Scientist: How does a nanobody grip a surface where tyrosines and aliphatic side chains lie among charges of both signs? That is the problem posed by this largely helical site on a bacteriocin biosynthesis cyclodehydratase domain protein from Bacillaceae.

The target is: MKIQLFEIGEFANRIGDMISKELEPDRVKVENNSLEKLPVRHDADLYMVISEHLCVDLCKYIDNISRNYKKYFLPIVMDHPYLTVGPFVQYSQGACYHCYYGRFMQHNPAPHVTRALEKHYRECIGKGPKGYHPLDAAIVSNWLIYSVKNSFNHFQGKLWRMNLVSRESVTSKVIGIHGCKRCGSKKDEKTRSYFALLNRLIGSYQEGEEYCESIK

The starting nanobody is: QVQLVESGGGLVQAGGSLRLSCAASGRPIILYAMGWFRQAPGKERESVAAINLLGDTTHYADSVKGRFTISRDNSKNTVYLQMNSLKPEDTAVYYCAATDEVDSTKVEDYEYWGQGTQVTVSS

A model of the two together, with the target as the first chain:
Amino acid sequence: MKIQLFEIGEFANRIGDMISKELEPDRVKVENNSLEKLPVRHDADLYMVISEHLCVDLCKYIDNISRNYKKYFLPIVMDHPYLTVGPFVQYSQGACYHCYYGRFMQHNPAPHVTRALEKHYRECIGKGPKGYHPLDAAIVSNWLIYSVKNSFNHFQGKLWRMNLVSRESVTSKVIGIHGCKRCGSKKDEKTRSYFALLNRLIGSYQEGEEYCESIK
Amino acid sequence: QVQLVESGGGLVQAGGSLRLSCAASGRPIILYAMGWFRQAPGKERESVAAINLLGDTTHYADSVKGRFTISRDNSKNTVYLQMNSLKPEDTAVYYCAATDEVDSTKVEDYEYWGQGTQVTVSS
Repeated sequence: MKIQLFEIGEFANRIGDMISKELEPDRVKVENNSLEKLPVRHDADLYMVISEHLCVDLCKYIDNISRNYKKYFLPIVMDHPYLTVGPFVQYSQGACYHCYYGRFMQHNPAPHVTRALEKHYRECIGKGPKGYHPLDAAIVSNWLIYSVKNSFNHFQGKLWRMNLVSRESVTSKVIGIHGCKRCGSKKDEKTRSYFALLNRLIGSYQEGEEYCESIK
Repeated sequence: QVQLVESGGGLVQAGGSLRLSCAASGRPIILYAMGWFRQAPGKERESVAAINLLGDTTHYADSVKGRFTISRDNSKNTVYLQMNSLKPEDTAVYYCAATDEVDSTKVEDYEYWGQGTQVTVSS
């Protein structure tokens, strides 16, 4: 599997270093908001974004590219005190990153804080909090190696979120938004409710709980 | 929210040329597929041209094929419509629009719209 990895900040650089021998990614350091100048490879099978801070525009852009080229996408974003691994996105398979972000914002208890951080980091890429625990980088690196080697078809729409302070974590699956412009045009989306799923993604949940419903 | 502002419209003689510009602000246009639409008085708004997210696929209405060219300059956050060999039937208000779809020519898929710019082609 050919991987292209977009890295924002030291946390991402460390993970890139730790996975390089096993996964051999094509690594790109993202240092400014000129996304159109990123050297995107059309021959990649998986696009990954790893970031020390919120980077919604980059994740939306790479999600768009992955769908256009019919590829996989995996975002890994630190938004202190949370680290989110996923959603695992396969083109034409259920929810996309835009669906995840929409659901995340619908159930976000502090959406104005999130929007302010997004605006800040659009201007200040790579200027996030510099502290990270080496254990967190090691956990993510090992989990990436496992996930890539065990195929994404088991992980479609799944994500893992951990509170970096309490060490509580949850896993969940993102259900597509009815009428999503990126991945939706399905007739059966009109009656779905995703409130319970996204509520689990925002809050602290016990590991292993799922509210996921399969959407064709 | 992306905001779109058209410019470059005006009065031109039949056979002439105009270049419309659509300046975007608030969000980068690389997040959207972009399109130009037009509406003549008393008519429905219709698709003129569309360009996908990456700029590698374009679509044109049959009535403008070979005369109009859509392009995007992501570094300037701007979309263009080069209009050549203009005809009086091209007279309309021209709108720039953006969609979250990867690629679309359908007016109902476009969520973000500019205010429009008048193009008048005299005989």

Colleague: It has to cover the greasy parts while leaving polar groups with partners or water. All structures and binding changes here are a model's predictions for each variant's interface, not measurements. Numbering is sequential along each chain and follows no antibody scheme.

At the start, the binder's CDR1 lies against target L35, E36, D57, K60 and Y61. CDR2 meets target N64, N68 and Y69, and CDR3 reaches target K181 in a loop.

Scientist: What does I30W do in CDR1?

Colleague: It is predicted to bind more weakly than the start. Binder I30 rests against target L35, E36 and Y61. Tryptophan may be too bulky there, but the variant has no reliable pose to show it.

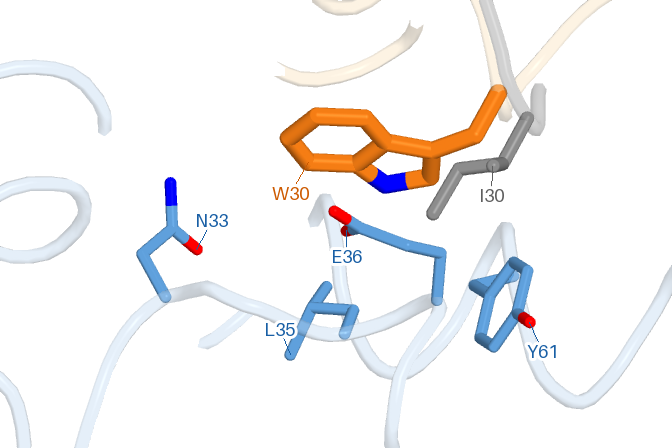
Binder swap I30W, with the old side chain in gray, the new one in orange, and target N33, L35, E36 and Y61 in blue. These views use one predicted model apiece and draw its polar contacts as dashes; the description keeps to bonds found in a majority of the models.

Scientist: And L31Y in CDR1 with D109E in CDR3?

Colleague: Predicted binding is reduced. Binder L31 lies against target D57, K60 and Y61, while the backbone of binder D109 hydrogen-bonds to target K181. Both side chains grow, but their new contacts are uncertain, and neither swap can be singled out.

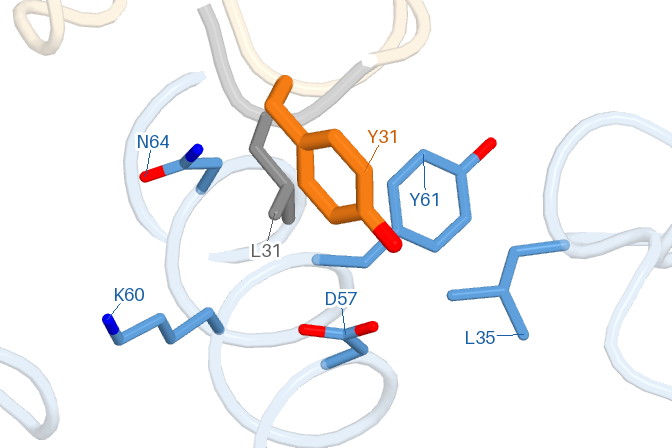
Binder swap L31Y beside target L35, D57, K60, Y61 and N64.

Scientist: What about E101Y and V102G, both in CDR3?

Colleague: That variant scores below the start. Binder E101 leans on target K181, and binder V102 only grazes target N68 and R182. Removing an acid near a lysine could hurt, as could loosening the loop with glycine, though no dependable structure supports either idea.

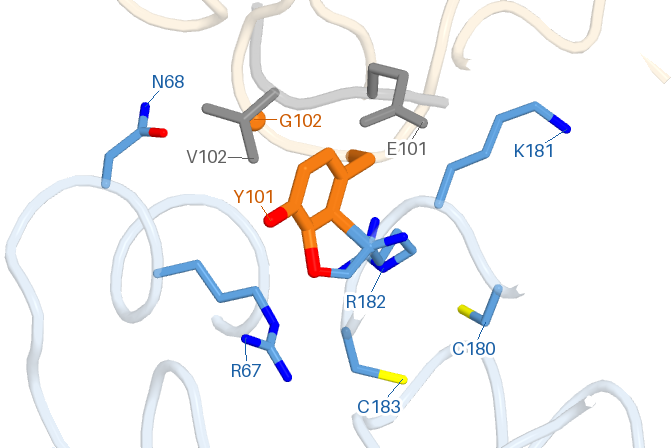
Binder swaps E101Y and V102G near target R67, N68, K181 and R182.

Scientist: How does V102P fare alone?

Colleague: It is predicted to be damaging. The valine has little contact to lose, and the proline variant cannot be placed with confidence, so contacts don't explain this. Proline may constrain the loop unfavorably.

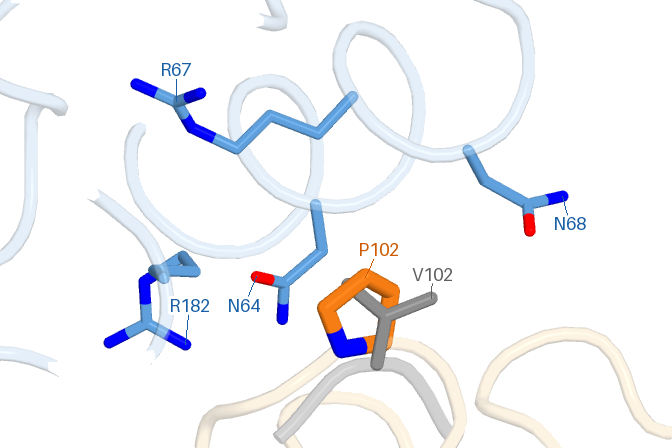
Binder swap V102P with target N64, R67, N68 and R182.

Scientist: In CDR2, what comes of L53E with D56Y?

Colleague: Predicted affinity is lower. Binder L53 sits against target N64, and binder D56 just brushes target N68. A charge at binder position 53 might be costly to shield from water, but the pose is uncertain and the tyrosine could also be responsible.

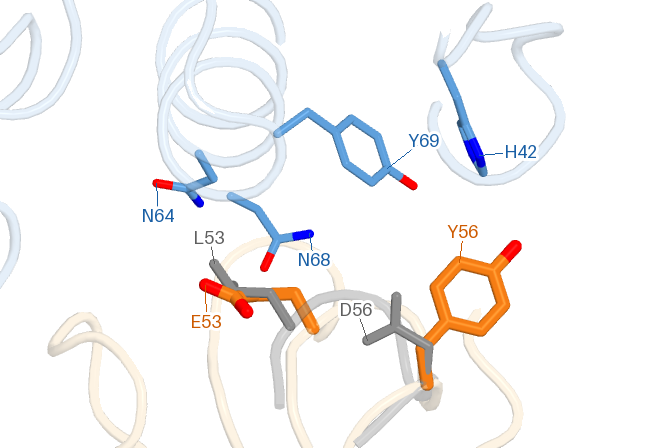
Binder swaps D56Y and L53E, laid onto the earlier design's pose, with target H42, N64, N68 and Y69.

Scientist: And I30L together with L54Q?

Colleague: This pair is predicted to bind more weakly. Leucine changes the branching of the side chain facing target L35 and Y61. Glutamine makes binder position 54 polar, where CDR2's leucine touches target N68 and Y69. Either could impair the fit, and the new arrangement is unresolved.

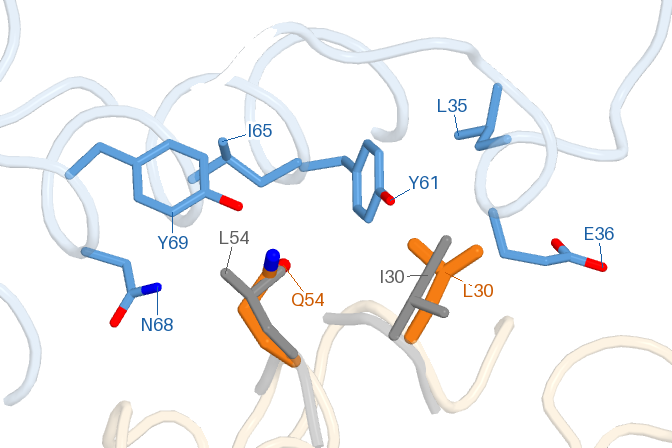
Binder swaps I30L and L54Q among target L35, E36, Y61, I65, N68 and Y69.

Scientist: What happens with D109N?

Colleague: It scores below the start. The original hydrogen bond to target K181 uses the binder's backbone, which asparagine retains. Lost attraction to the lysine's charge is a plausible cause, although there is no trustworthy pose to check.

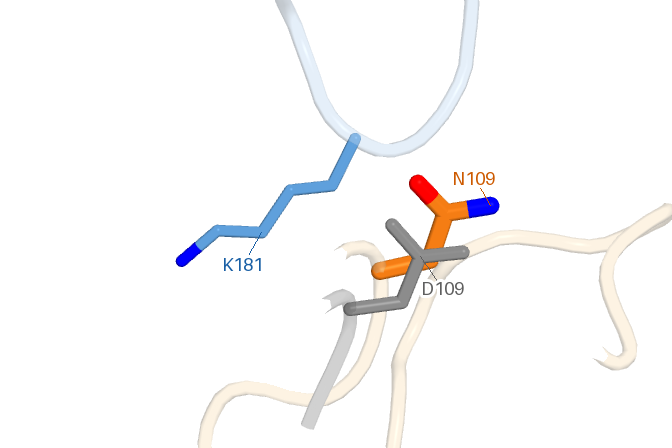
Binder swap D109N next to target K181.

Scientist: How about I30F with D56L?

Colleague: Predicted binding is reduced. A ring replaces the isoleucine against target L35, E36 and Y61, and a hydrocarbon replaces the acid skimming target N68. Crowding at binder position 30 would agree with I30W, but two swaps and an unsettled pose leave that open.

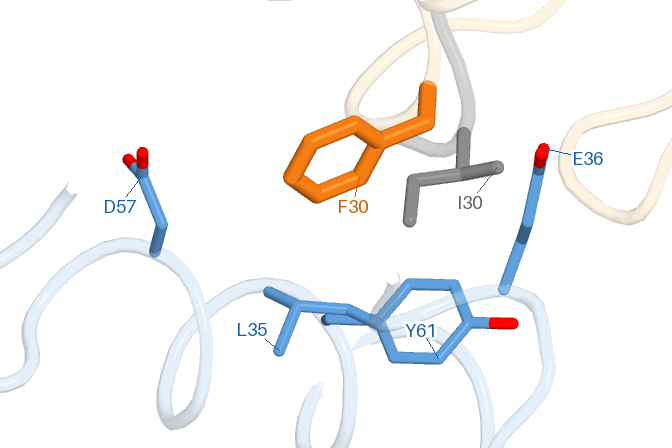
Binder swap I30F facing target L35, E36, D57 and Y61.

Scientist: And I30A by itself?

Colleague: It is predicted to be tolerated, scoring about the same as the start, which remains the running best. Alanine's contacts can't be assigned reliably. Still, the result suggests that isoleucine's packing on target L35, E36 and Y61 contributes little in this design.

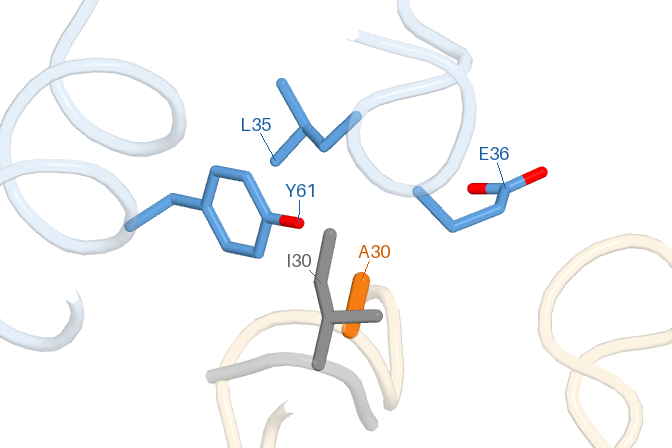
Binder swap I30A with target L35, E36 and Y61.

Scientist: What do T57R in CDR2 and E111D in CDR3 do?

Colleague: Predicted binding is improved, and both are carried forward in a new running best. Neither old residue has a steady target contact. Now binder R57 hydrogen-bonds to target N68, binder D111 forms a salt bridge with target K181, and binder V102 settles against target N68. Arginine offers reach, and the shorter acid may position its charge better, but their contributions can't be separated.

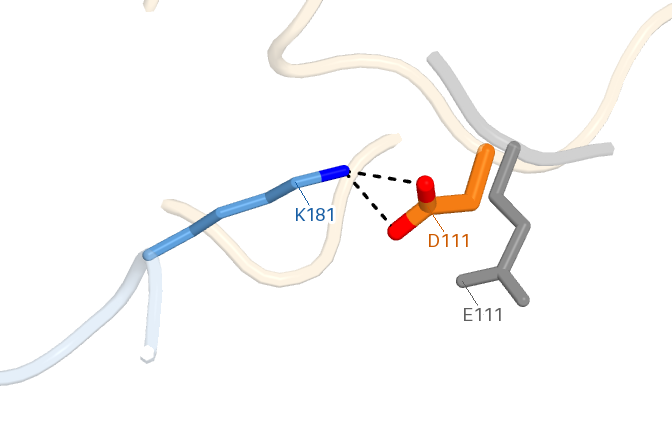
Binder swap E111D beside target K181.

Scientist: On that background, what about L53F?

Colleague: It is predicted to bind far more tightly and becomes the running best. Where leucine meets target N64, phenylalanine spreads across target Y61, N64, I65 and N68. Those residues line one face of a helix, which a broad, flat ring seems well suited to cover.

Elsewhere, binder R27 gains a salt bridge with target E118, binder P28 meets target D57, and binder D100 meets target H98. Binder L54 and V102 give up their packing against target N68.

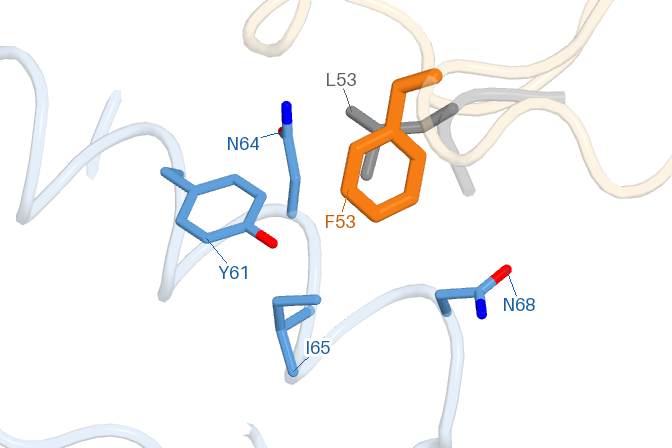
Binder swap L53F with target Y61, N64, I65 and N68.

Scientist: What if R27H, I30H, L31A and V102Q come together?

Colleague: Predicted affinity is much lower. In the running best, binder R27 pairs with target D57 and E118, despite the nearby positive charges of target K60 and R122. Binder I30 and L31 both touch target Y61, and binder V102 lies against target N64 and R67. Mostly neutral histidine would probably weaken the salt bridges, and the other swaps remove aliphatic surface. No credible pose emerges, so the blame can't be divided.

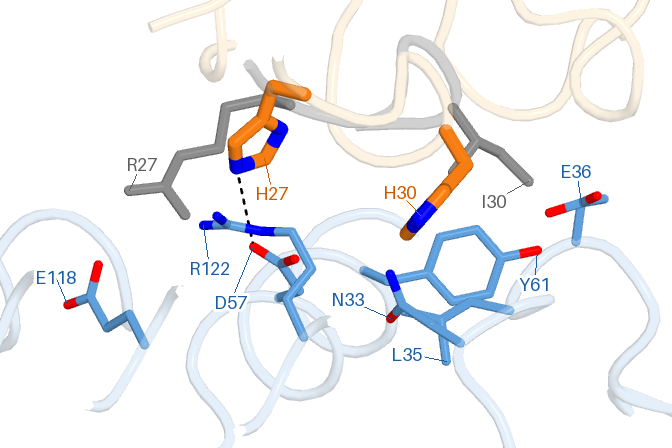
Binder swaps I30H and R27H near target L35, E36, D57, Y61, E118 and R122.

Scientist: And F53S with D111R?

Colleague: That variant scores far below the running best. Serine is too small to cover the target helix from Y61 to N68 as the ring does, and arginine puts a positive charge where aspartate pairs with target K181. Both are likely liabilities, though the variant's own contacts are uncertain.

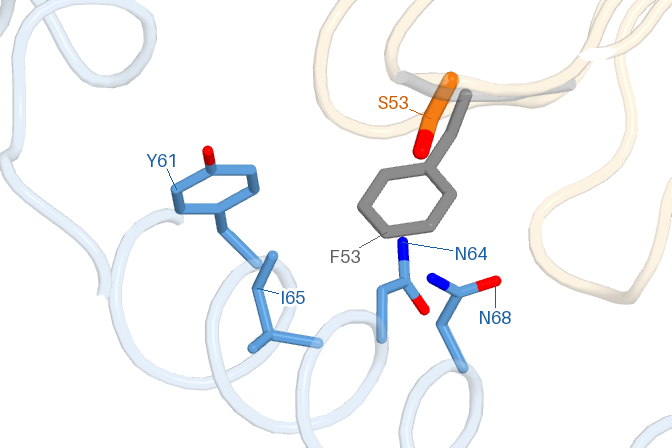
Binder swap F53S, laid onto the earlier design's pose, with target Y61, N64, I65 and N68.

Scientist: How do L31N and V102M fare?

Colleague: Together they are predicted to be damaging. Binder N31 keeps leucine's packing against target K60 and Y61, and hydrogen-bonds to target N64 and the backbone of target D57 and Y61. Binder M102 touches target N64 and R67, as valine does.

Binder P28 picks up target R122 and binder T99 bonds to target K181, but binder D100 leaves target H98 and binder E101 loses its bond to the backbone of target R182. The new hydrogen bonds may not repay the cost of stripping water from an amide, though methionine could also be at fault.

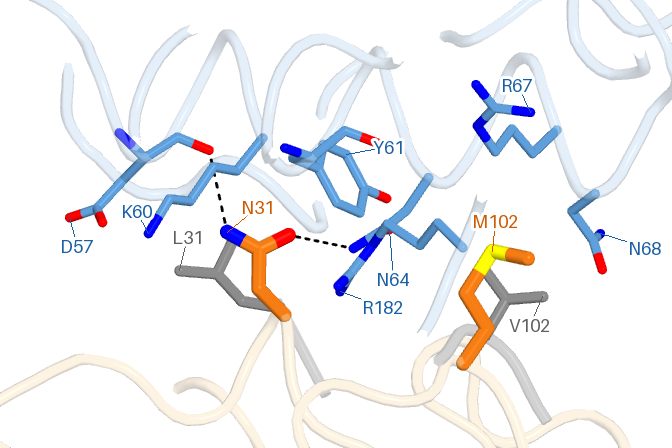
Binder swaps L31N and V102M among target D57, K60, Y61, N64 and R67.

Scientist: What about A33G in CDR1, D56E in CDR2, and T105S and K106L in CDR3?

Colleague: The set is predicted to be advantageous, and all four enter the running best. Binder D56 has no steady contact at this stage, whereas E56 hydrogen-bonds to target N68 and Y69 and rests against that tyrosine. The extra methylene plausibly supplies the reach.

Binder N52 also gains a hydrogen bond to target N68, and binder L54 meets target I65. Binder P28 loses target D57, and binder E101 loses its bond to the backbone of target R182. The other three swapped positions make no steady target contact before or after, but they may affect loop shape, so D56E can't take sole credit.

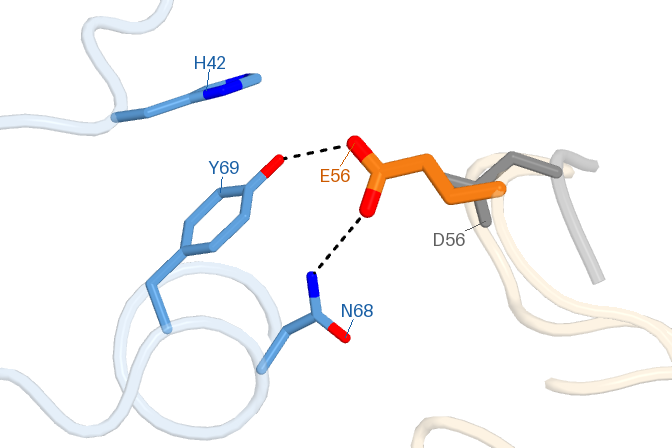
Binder swap D56E beside target H42, N68 and Y69.

Scientist: And F53W with E56D?

Colleague: Predicted binding is greatly reduced. Tryptophan touches the same target residues as phenylalanine, but the shorter acid loses its hold on target N68 and Y69, and the pose shifts. The hydrogen bonds from binder L31 to target N64 and from binder N52 to target N68 disappear, as does binder L54's contact with target I65.

New contacts from binder P28, N74 and D109 to target D57, E36 and K181, respectively, apparently don't compensate. The larger ring may displace CDR2, the shorter acid may release it, or both.

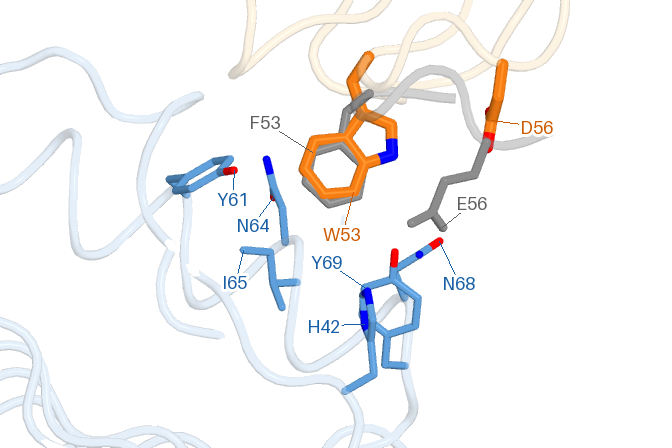
Binder swaps F53W and E56D with target H42, Y61, N64, I65, N68 and Y69.

Scientist: Which design is best overall?

Colleague: The one carrying A33G, L53F, D56E, T57R, T105S, K106L and E111D. It is predicted to bind far more tightly than the start, and its interface is modelled with confidence.

Its sequence is: QVQLVESGGGLVQAGGSLRLSCAASGRPIILYGMGWFRQAPGKERESVAAINFLGERTHYADSVKGRFTISRDNSKNTVYLQMNSLKPEDTAVYYCAATDEVDSSLVEDYDYWGQGTQVTVSS

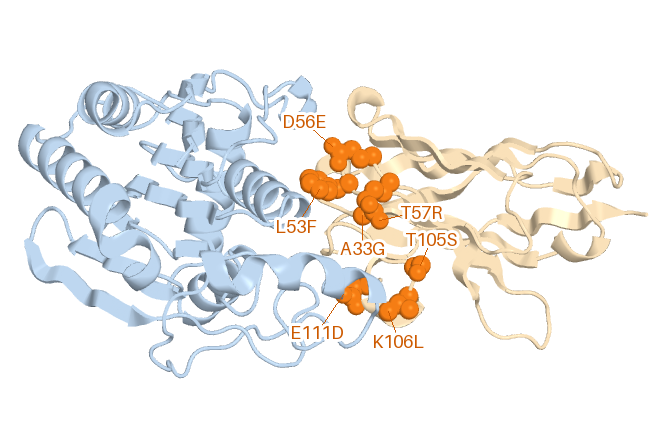
The whole final complex, with the target in pale blue, the binder in pale orange, and side chains that differ from the start as orange spheres.

Scientist: So what does this target want from a binder?

Colleague: The predictions most clearly favor phenylalanine at binder position 53, across target Y61, N64, I65 and N68. Around it they favor aliphatic packing, with binder L31 on target Y61, binder L54 on target I65, and binder V102 on target N64 and R67.

They also favor polar partners of suitable length and charge, though this evidence comes mostly from combined swaps. Binder N52 and E56 engage target N68, with E56 also reaching target Y69. Binder R27 pairs with target D57, and an acidic CDR3 faces the basic patch, binder E101 pairing with target R67 and binder D111 with target K181. Binder R57's hydrogen bond is absent from the final interface, so its role is less certain.

As for what to avoid, single swaps in the starting binder argue against tryptophan at 30, where alanine is tolerated, proline at 102 and asparagine at 109. Combined swaps more tentatively disfavor a small, charged or oversized residue at binder position 53, shortening the acid at 56, and a positive charge at 111.